Client: What is the target, and where is the site?

Consultant: It is a 4a-hydroxytetrahydrobiopterin dehydratase from Pseudomonadota. The site spans a helical face and the strand and loops beside it.

Client: The target sequence is: MPDDNNPIPHWQRQDLPPMLSRRFEFETYSETRRFLDGVAELAEAAQHYPNLSFGKTYVSVTLDADGKKVGPDLVALAQQIDSLVAGTP

My starting nanobody is: EVQLVESGGGVVQPGGSLRLSCVASRIDFDLILAAWYRQTPGNQRDWLATIRLSGRTKYADSVKGRFTVSRDNAKNTVYLQMNSLRPEDTALYYCRDLFGGYWGQGTLVTVSS

Folding the sequences together gives this model.
Amino acid sequence: MPDDNNPIPHWQRQDLPPMLSRRFEFETYSETRRFLDGVAELAEAAQHYPNLSFGKTYVSVTLDADGKKVGPDLVALAQQIDSLVAGTP
Amino acid sequence: EVQLVESGGGVVQPGGSLRLSCVASRIDFDLILAAWYRQTPGNQRDWLATIRLSGRTKYADSVKGRFTVSRDNAKNTVYLQMNSLRPEDTALYYCRDLFGGYWGQGTLVTVSS
């Protein structure tokens, strides 16, 4: 379902409390670990640490806006996290 | 619902060494990104080092070359090896799970002659 103005169409947005969330699925634990390591790098760079719930083949990521509205910085972080999987054909 | 428990703090002379440990309370819980911080009275907590699940590390300039962070994933434990300790290293040392947001209770390190 296209969303012409949504740069993060796979993320669920919630305004009360304000947050973004997305579940990522992988074929192997090796892929899951690689993703988690990438998220760690992005989180350190952004100084914003997602909440993670994960198993061997999935990661559920939640970006808490810390009581504020979901803003451009949080959307940018979500886009960067999406890029961790977009380059994997 | 995960607790982090630091240990290994104590009193040591300048130039000495200590090894701190941080154990997560559940063995089925992975520390994806763990960090060590320290705090002196009247100051905010200072970041010292970070270690990823992969073992990749980063260090604050103030401790680079003297402190080494490592991990044993089978024991769900992160370590901070502190060498060449100085009086200014006296602080309460904290382990943190950066993704879960959990802090330990801290372990006191005192460097004094």
């Amino acid at each position: 379902m296209p969303d012409d103005n949504n740069p993060i169409p796979h993320w669920q947005r919630q305004d009360l409390p304000p947050m973004l969330s997305r579940r990522f699925e992988f074929e192997t634990y090796s892929e899951t670990r690689r993703f988690l390591d990438g998220v760690a790098e992005l989180a350190e760079a952004a100084q914003h640490y997602p909440n993670l719930s994960f198993g061997k083949t999935y990661v559920s990521v939640t970006l808490d806006a810390d009581g504020k509205k979901v803003g451009p910085d949080l959307v940018a972080l979500a886009q960067q996290i999406d890029s961790l999987v977009a380059g994997t054909p | 619902e995960v607790q982090l428990v630091e240990s290994g703090g104590g009193v040591v002379q300048p130039g000495g060494s200590l090894r701190l440990s941080c154990v997560a309370s559940r063995i089925d819980f992975d520390l994806i990104l763990a960090a060590w911080y320290r705090q002196t009275p009247g100051n905010q907590r200072d970041w010292l080092a970070t270690i990823r699940l992969s073992g990749r590390t980063k260090y604050a300039d103030s401790v680079k070359g003297r402190f080494t962070v490592s991990r044993d994933n089978a024991k769900n434990t992160v370590y901070l090896q502190m060498n060449s300790l100085r009086p200014e290293d006296t602080a309460l040392y904290y382990c943190r799970d950066l993704f879960g947001g959990y802090w330990g209770q801290g372990t006191l390190v005192t460097v004094s002659s």

Consultant: That nanobody has no convincing placement on the target. All structures and binding outcomes here are computed, with no experiment behind them. Numbering is sequential along each chain, not an antibody scheme. Mutations are always in the binder, and each trial is compared with the parent, the best design so far.

Client: The first trial is S54N in CDR2 with G100R in CDR3. What happens?

Consultant: Computed binding goes up, and this becomes the parent. A defined pose appears, with binder Arg100 against target Phe54 and binder Asn54 grazing target Asp37. Arginine offers an aromatic ring a broad surface that glycine lacks, though either mutation could be responsible.

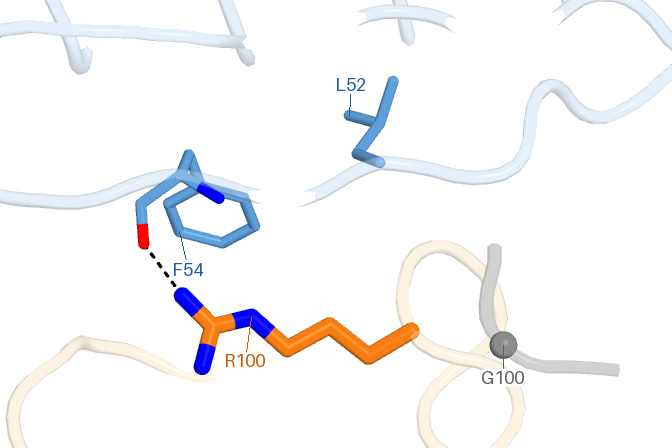
G100R near target Leu52 and Phe54, with the old side chain gray, the new one orange and target residues blue. Each close-up shows one of several predicted models, with close polar atoms joined by dashes; some don't hold up in repeat predictions, and the text doesn't count them.

Client: What about D28Q in CDR1, with R56Y and R100M?

Consultant: That is a poorer predicted binder. Binder position 28 makes no lasting contact either way, and Tyr56 loses arginine's light touch on target Glu41. Binder Met100 leaves target Phe54 and only brushes target Leu52, while binder Phe99 loses its backbone hydrogen bond to that leucine. New contacts with target Asp37 and Ala43 apparently don't compensate.

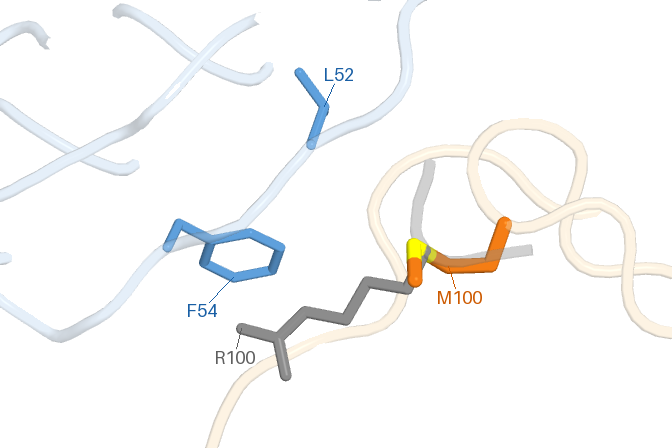
R100M beside target Leu52 and Phe54.

Client: And D30E, T50F and F99W?

Consultant: Together they are predicted to be very damaging, leaving no reliable pose. In the parent, binder Asp30 hydrogen-bonds to target Tyr29 and forms a salt bridge with target Arg33. Binder Thr50, in CDR2, skims target Glu44, and binder Phe99 rests on target Val39, Ala40 and Leu52. All the replacements are larger, so crowding is plausible.

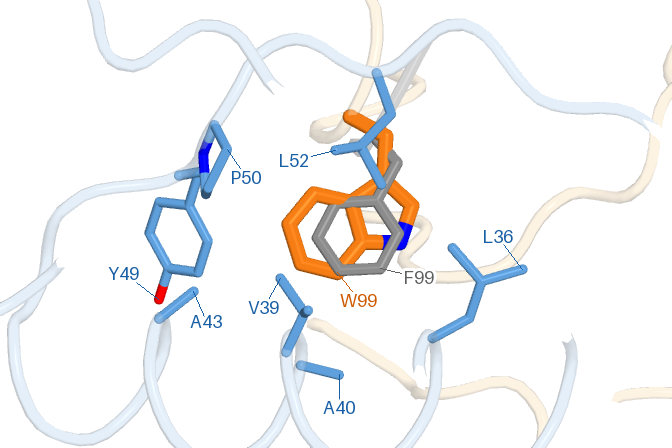
F99W among target Val39, Ala40 and Leu52.

Client: Suppose we combine D30A, L33Y and F99S.

Consultant: Computed binding drops steeply, and the placement becomes uncertain. Alanine cannot make binder Asp30's polar contacts, and serine gives up Phe99's hydrophobic bulk. Tyrosine puts a larger, more polar group where binder Leu33, in CDR1, meets target Ala40 and Tyr49. Any of these could contribute.

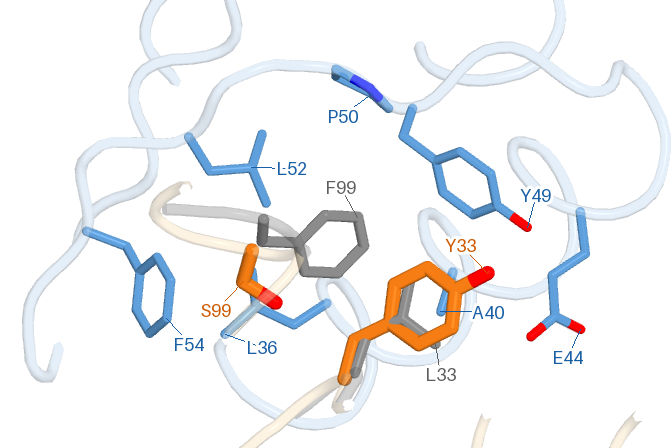
F99S and L33Y laid onto the parent's pose, near target Ala40, Tyr49 and Leu52.

Client: How do I32G, L33D and T50R fare?

Consultant: They are predicted to be severely harmful, with no dependable pose. Glycine removes the side chain that binder Ile32 lays against target Leu36. Aspartate brings charge to Leu33's nonpolar contact, near an acidic target helix. Arginine might suit target Glu44, but any benefit is hidden here.

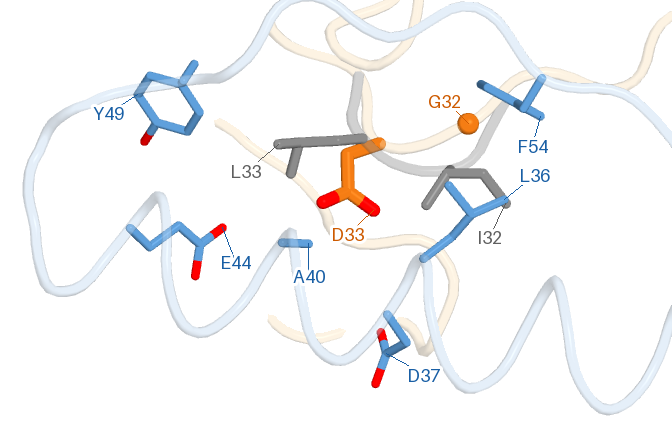
L33D and I32G laid onto the parent's pose, near target Leu36, Ala40 and Tyr49.

Client: What do R52K and L53G do in CDR2?

Consultant: The pair is predicted to be tolerated but no better, so the parent stays. Binder Arg52 forms salt bridges with target Asp37 and Glu41, whereas lysine pairs with Glu41 and Glu44. Binder Gly53 trades leucine's packing on target Arg33 for a backbone hydrogen bond, and binder Ile32 now meets that arginine too. These exchanges seem to balance.

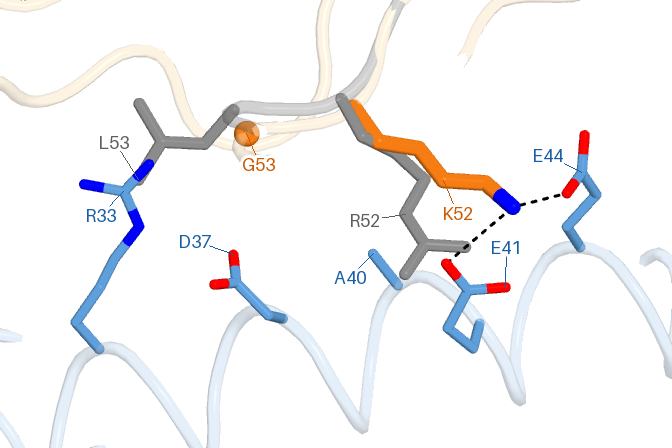
R52K and L53G facing target Arg33, Asp37, Glu41 and Glu44.

Client: And D30Q alone?

Consultant: Computed binding goes down. Binder Gln30 keeps neither the hydrogen bond to target Tyr29 nor the salt bridge with target Arg33, although binder Phe99 gains contact with target Pro50. Since glutamate and alanine only appear in combinations, this is the clearest sign that a short, acidic side chain suits this spot.

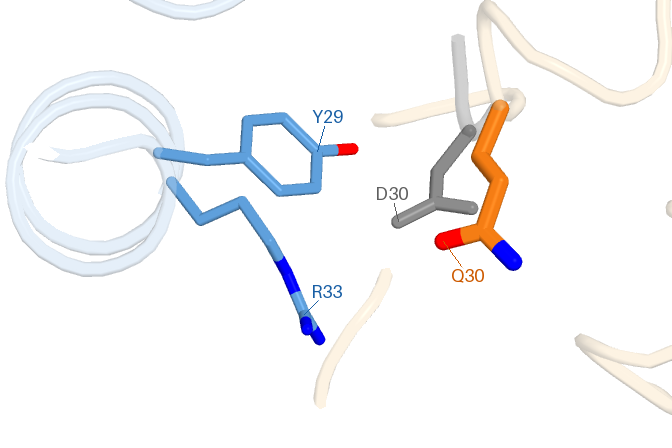
D30Q beside target Tyr29 and Arg33.

Client: Next is K58H in CDR2 with F99Y.

Consultant: That makes a much poorer predicted binder, without a settled pose. Binder Lys58 only grazes target Glu44 and Gln47, but histidine is shorter and mostly uncharged. Tyrosine adds a hydroxyl at binder Phe99's hydrophobic patch, where burying it could be costly. The effects can't be separated.

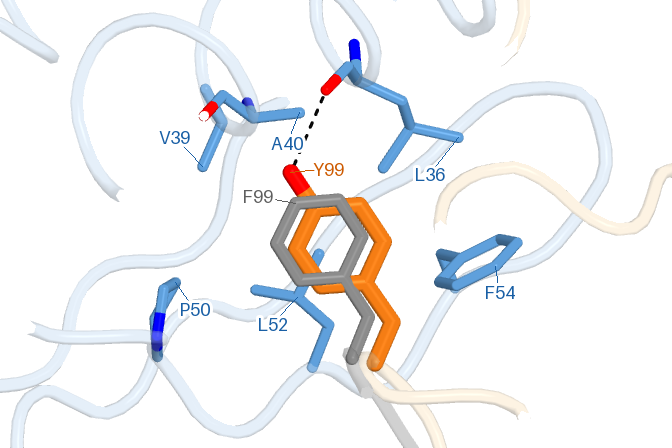
F99Y near target Val39, Ala40 and Leu52.

Client: What if K58H comes with D28E and F29M?

Consultant: This set is predicted to be highly damaging, and the pose is again unresolved. Binder Asp28 has no stable contact to lose, while methionine replaces the ring that binder Phe29, in CDR1, sets against target Phe54. Losing that aromatic pairing may matter, as may losing the lysine.

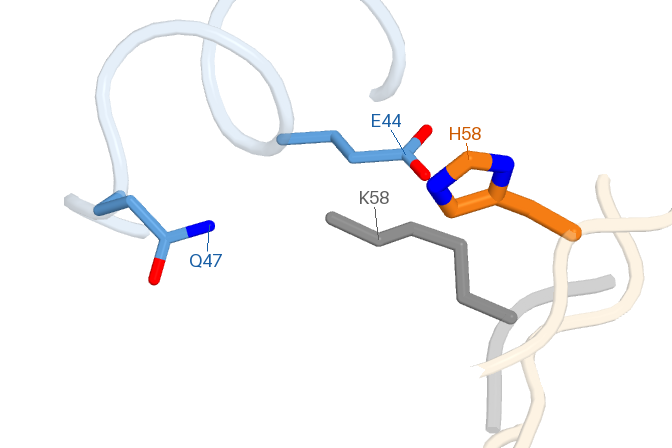
K58H near target Glu44 and Gln47.

Client: How about D30W, T50V and L53G?

Consultant: Computed binding falls sharply, and no clear pose emerges. Bulky tryptophan cannot reproduce binder Asp30's salt bridge with target Arg33, and glycine removes Leu53's packing on that same residue. Valine drops Thr50's hydroxyl near target Glu44. L53G is tolerated alongside R52K, which casts more suspicion on the other mutations.

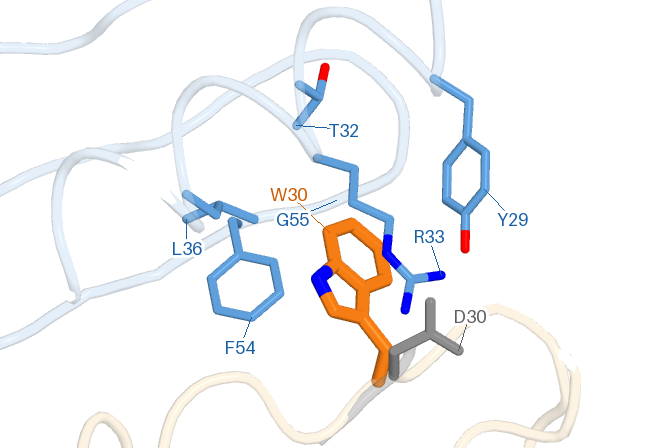
D30W near target Tyr29, Arg33 and Leu36.

Client: Then F29I, K58H and F99S?

Consultant: They are predicted to be very harmful, with no trustworthy placement. The binder loses the rings facing target Phe54 and Leu52, probably weakening its hydrophobic hold. Every variant carrying K58H fares badly, but that mutation is never tested alone.

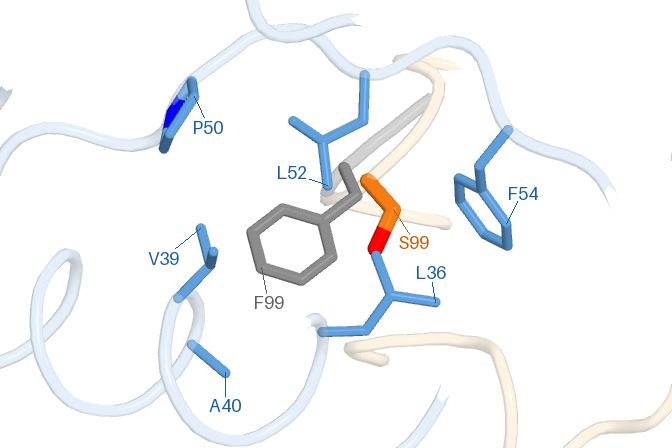
F99S laid onto the parent's pose, near target Val39, Ala40 and Leu52.

Client: What does N54T do by itself?

Consultant: It is predicted to be helpful and is carried forward. Binder Thr54 lightly touches target Arg33 as well as Asp37, and binder Asp28 gains a salt bridge with target Lys56. Branched threonine may steady CDR2, but such faint local contacts don't fully explain the gain.

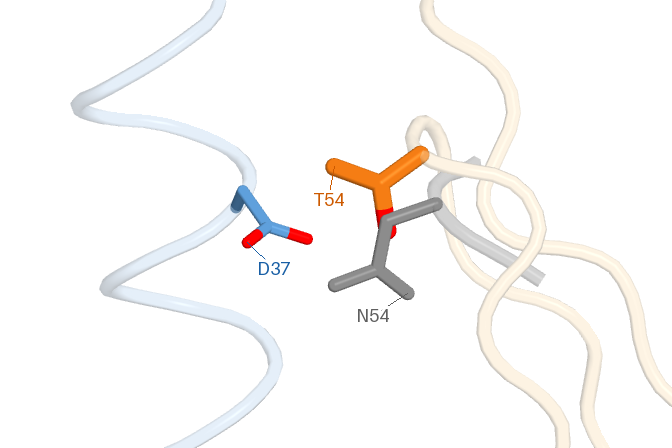
N54T beside target Asp37.

Client: And R52Y alone?

Consultant: Computed binding goes down a long way. Binder Tyr52 lies against target Asp37, Ala40 and Glu41 and hydrogen-bonds to Glu44, but arginine's salt bridges are gone. Binder Leu53 and Thr54 gain hydrogen bonds to target Asp37, while binder Asp28 loses target Tyr29 and Lys56, and binder Leu31 loses target Arg33. In this parent, the losses seem to dominate.

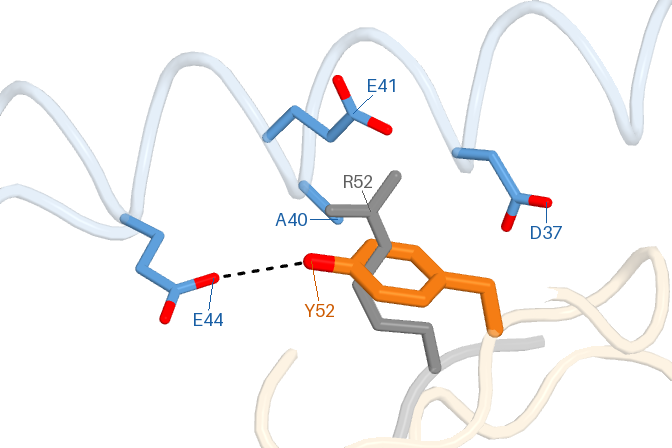
R52Y facing target Asp37, Ala40, Glu41 and Glu44.

Client: What about R52Y together with F99L and G101N?

Consultant: That is a better predicted binder and becomes the parent. The pose shifts, with binder Tyr52 against target Asp37 and Glu41. Binder Leu99 keeps phenylalanine's packing on target Leu36, Leu52 and Phe54, but gives up Ala40 and the backbone hydrogen bond. Binder Phe29 gains target Tyr29, Leu36 and Phe54, while binder Asp28 loses its polar contacts.

Since R52Y alone hurts, the CDR3 mutations apparently make the difference. The smaller leucine may let the binder reseat, though binder Asn101, with no steady contact, could act indirectly.

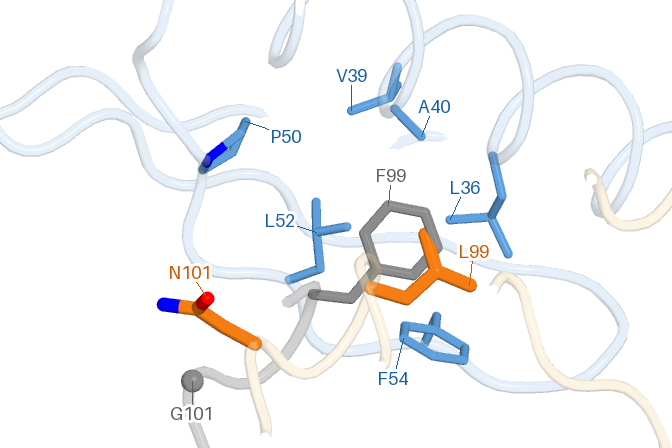
F99L and G101N near target Leu36, Leu52 and Phe54.

Client: How does that parent take F29E and D30G?

Consultant: They are predicted to be strongly damaging. Binder Glu29 still reaches target Phe54, Gly55 and Lys56 and hydrogen-bonds to target Tyr29, but loses the ring's packing on Tyr29 and Leu36. Binder Gly30 abandons aspartate's hold on target Tyr29. CDR2 loses contacts too, despite a new salt bridge from binder Lys58 to target Glu44. Charge is probably a poor substitute for an aromatic ring here.

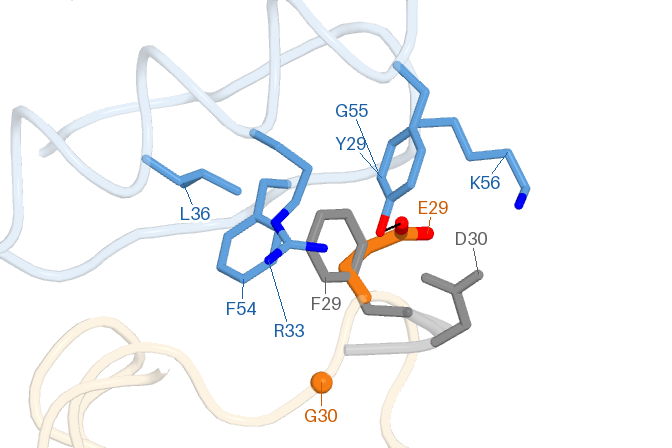
F29E and D30G near target Tyr29, Leu36 and Phe54.

Client: And F29S, Y52R and T54S?

Consultant: Computed binding goes down, so the parent stays. The pose shifts, and binder Arg52 forms salt bridges with target Asp37, Glu41 and Glu44. However, binder Ser29 retains only target Tyr29 and Phe54, and binder Ser54 loses threonine's packing on target Arg34 and hydrogen bonds to Asp37. Restored charge pairing seems insufficient to offset those losses.

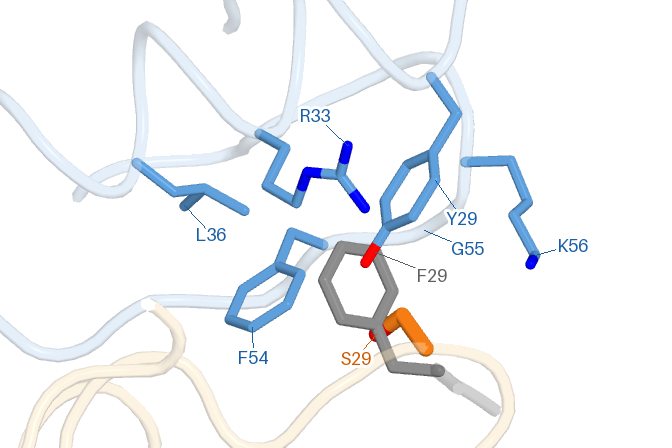
F29S near target Tyr29, Leu36 and Phe54.

Client: Which design is best overall?

Consultant: The one carrying R52Y, S54T, F99L, G100R and G101N relative to the start. It is a far better predicted binder, although confidence in its interface is only moderate.

Its sequence is: EVQLVESGGGVVQPGGSLRLSCVASRIDFDLILAAWYRQTPGNQRDWLATIYLTGRTKYADSVKGRFTVSRDNAKNTVYLQMNSLRPEDTALYYCRDLLRNYWGQGTLVTVSS

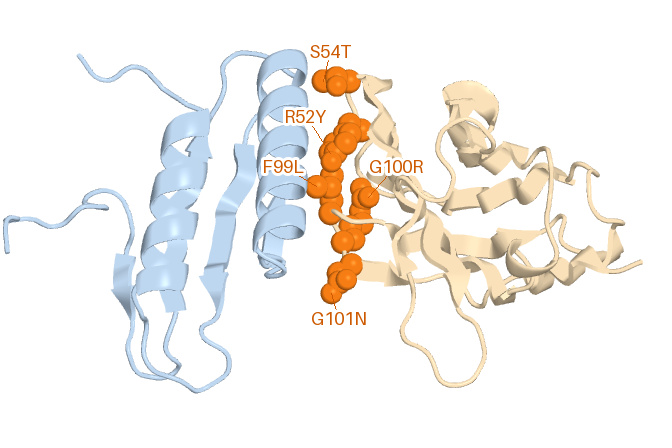
The final complex, with the target pale blue, the binder pale orange and side chains that differ from the start as orange spheres.

Client: So what does this target want from a binder?

Consultant: The predictions favor hydrophobic cover for target Leu36, Leu52 and Phe54, supplied by an aromatic ring at binder position 29 and leucine at 99, with binder Arg100 also on Phe54. They favor aspartate at binder position 30, bonding to target Tyr29.

Along the helix, binder Leu31, Leu33 and Leu53 provide packing, binder Thr54 hydrogen-bonds to target Asp37, and binder Arg56 and Lys58 pair with target Glu41. Tyrosine at binder position 52 is favored only alongside the accompanying CDR3 mutations.

The predictions argue against replacing binder Asp30 or removing Arg52's charge in isolation. More tentatively, since the evidence comes from combinations, they disfavor small or charged residues at binder position 29, larger or polar ones at 33 and 99, and histidine at 58.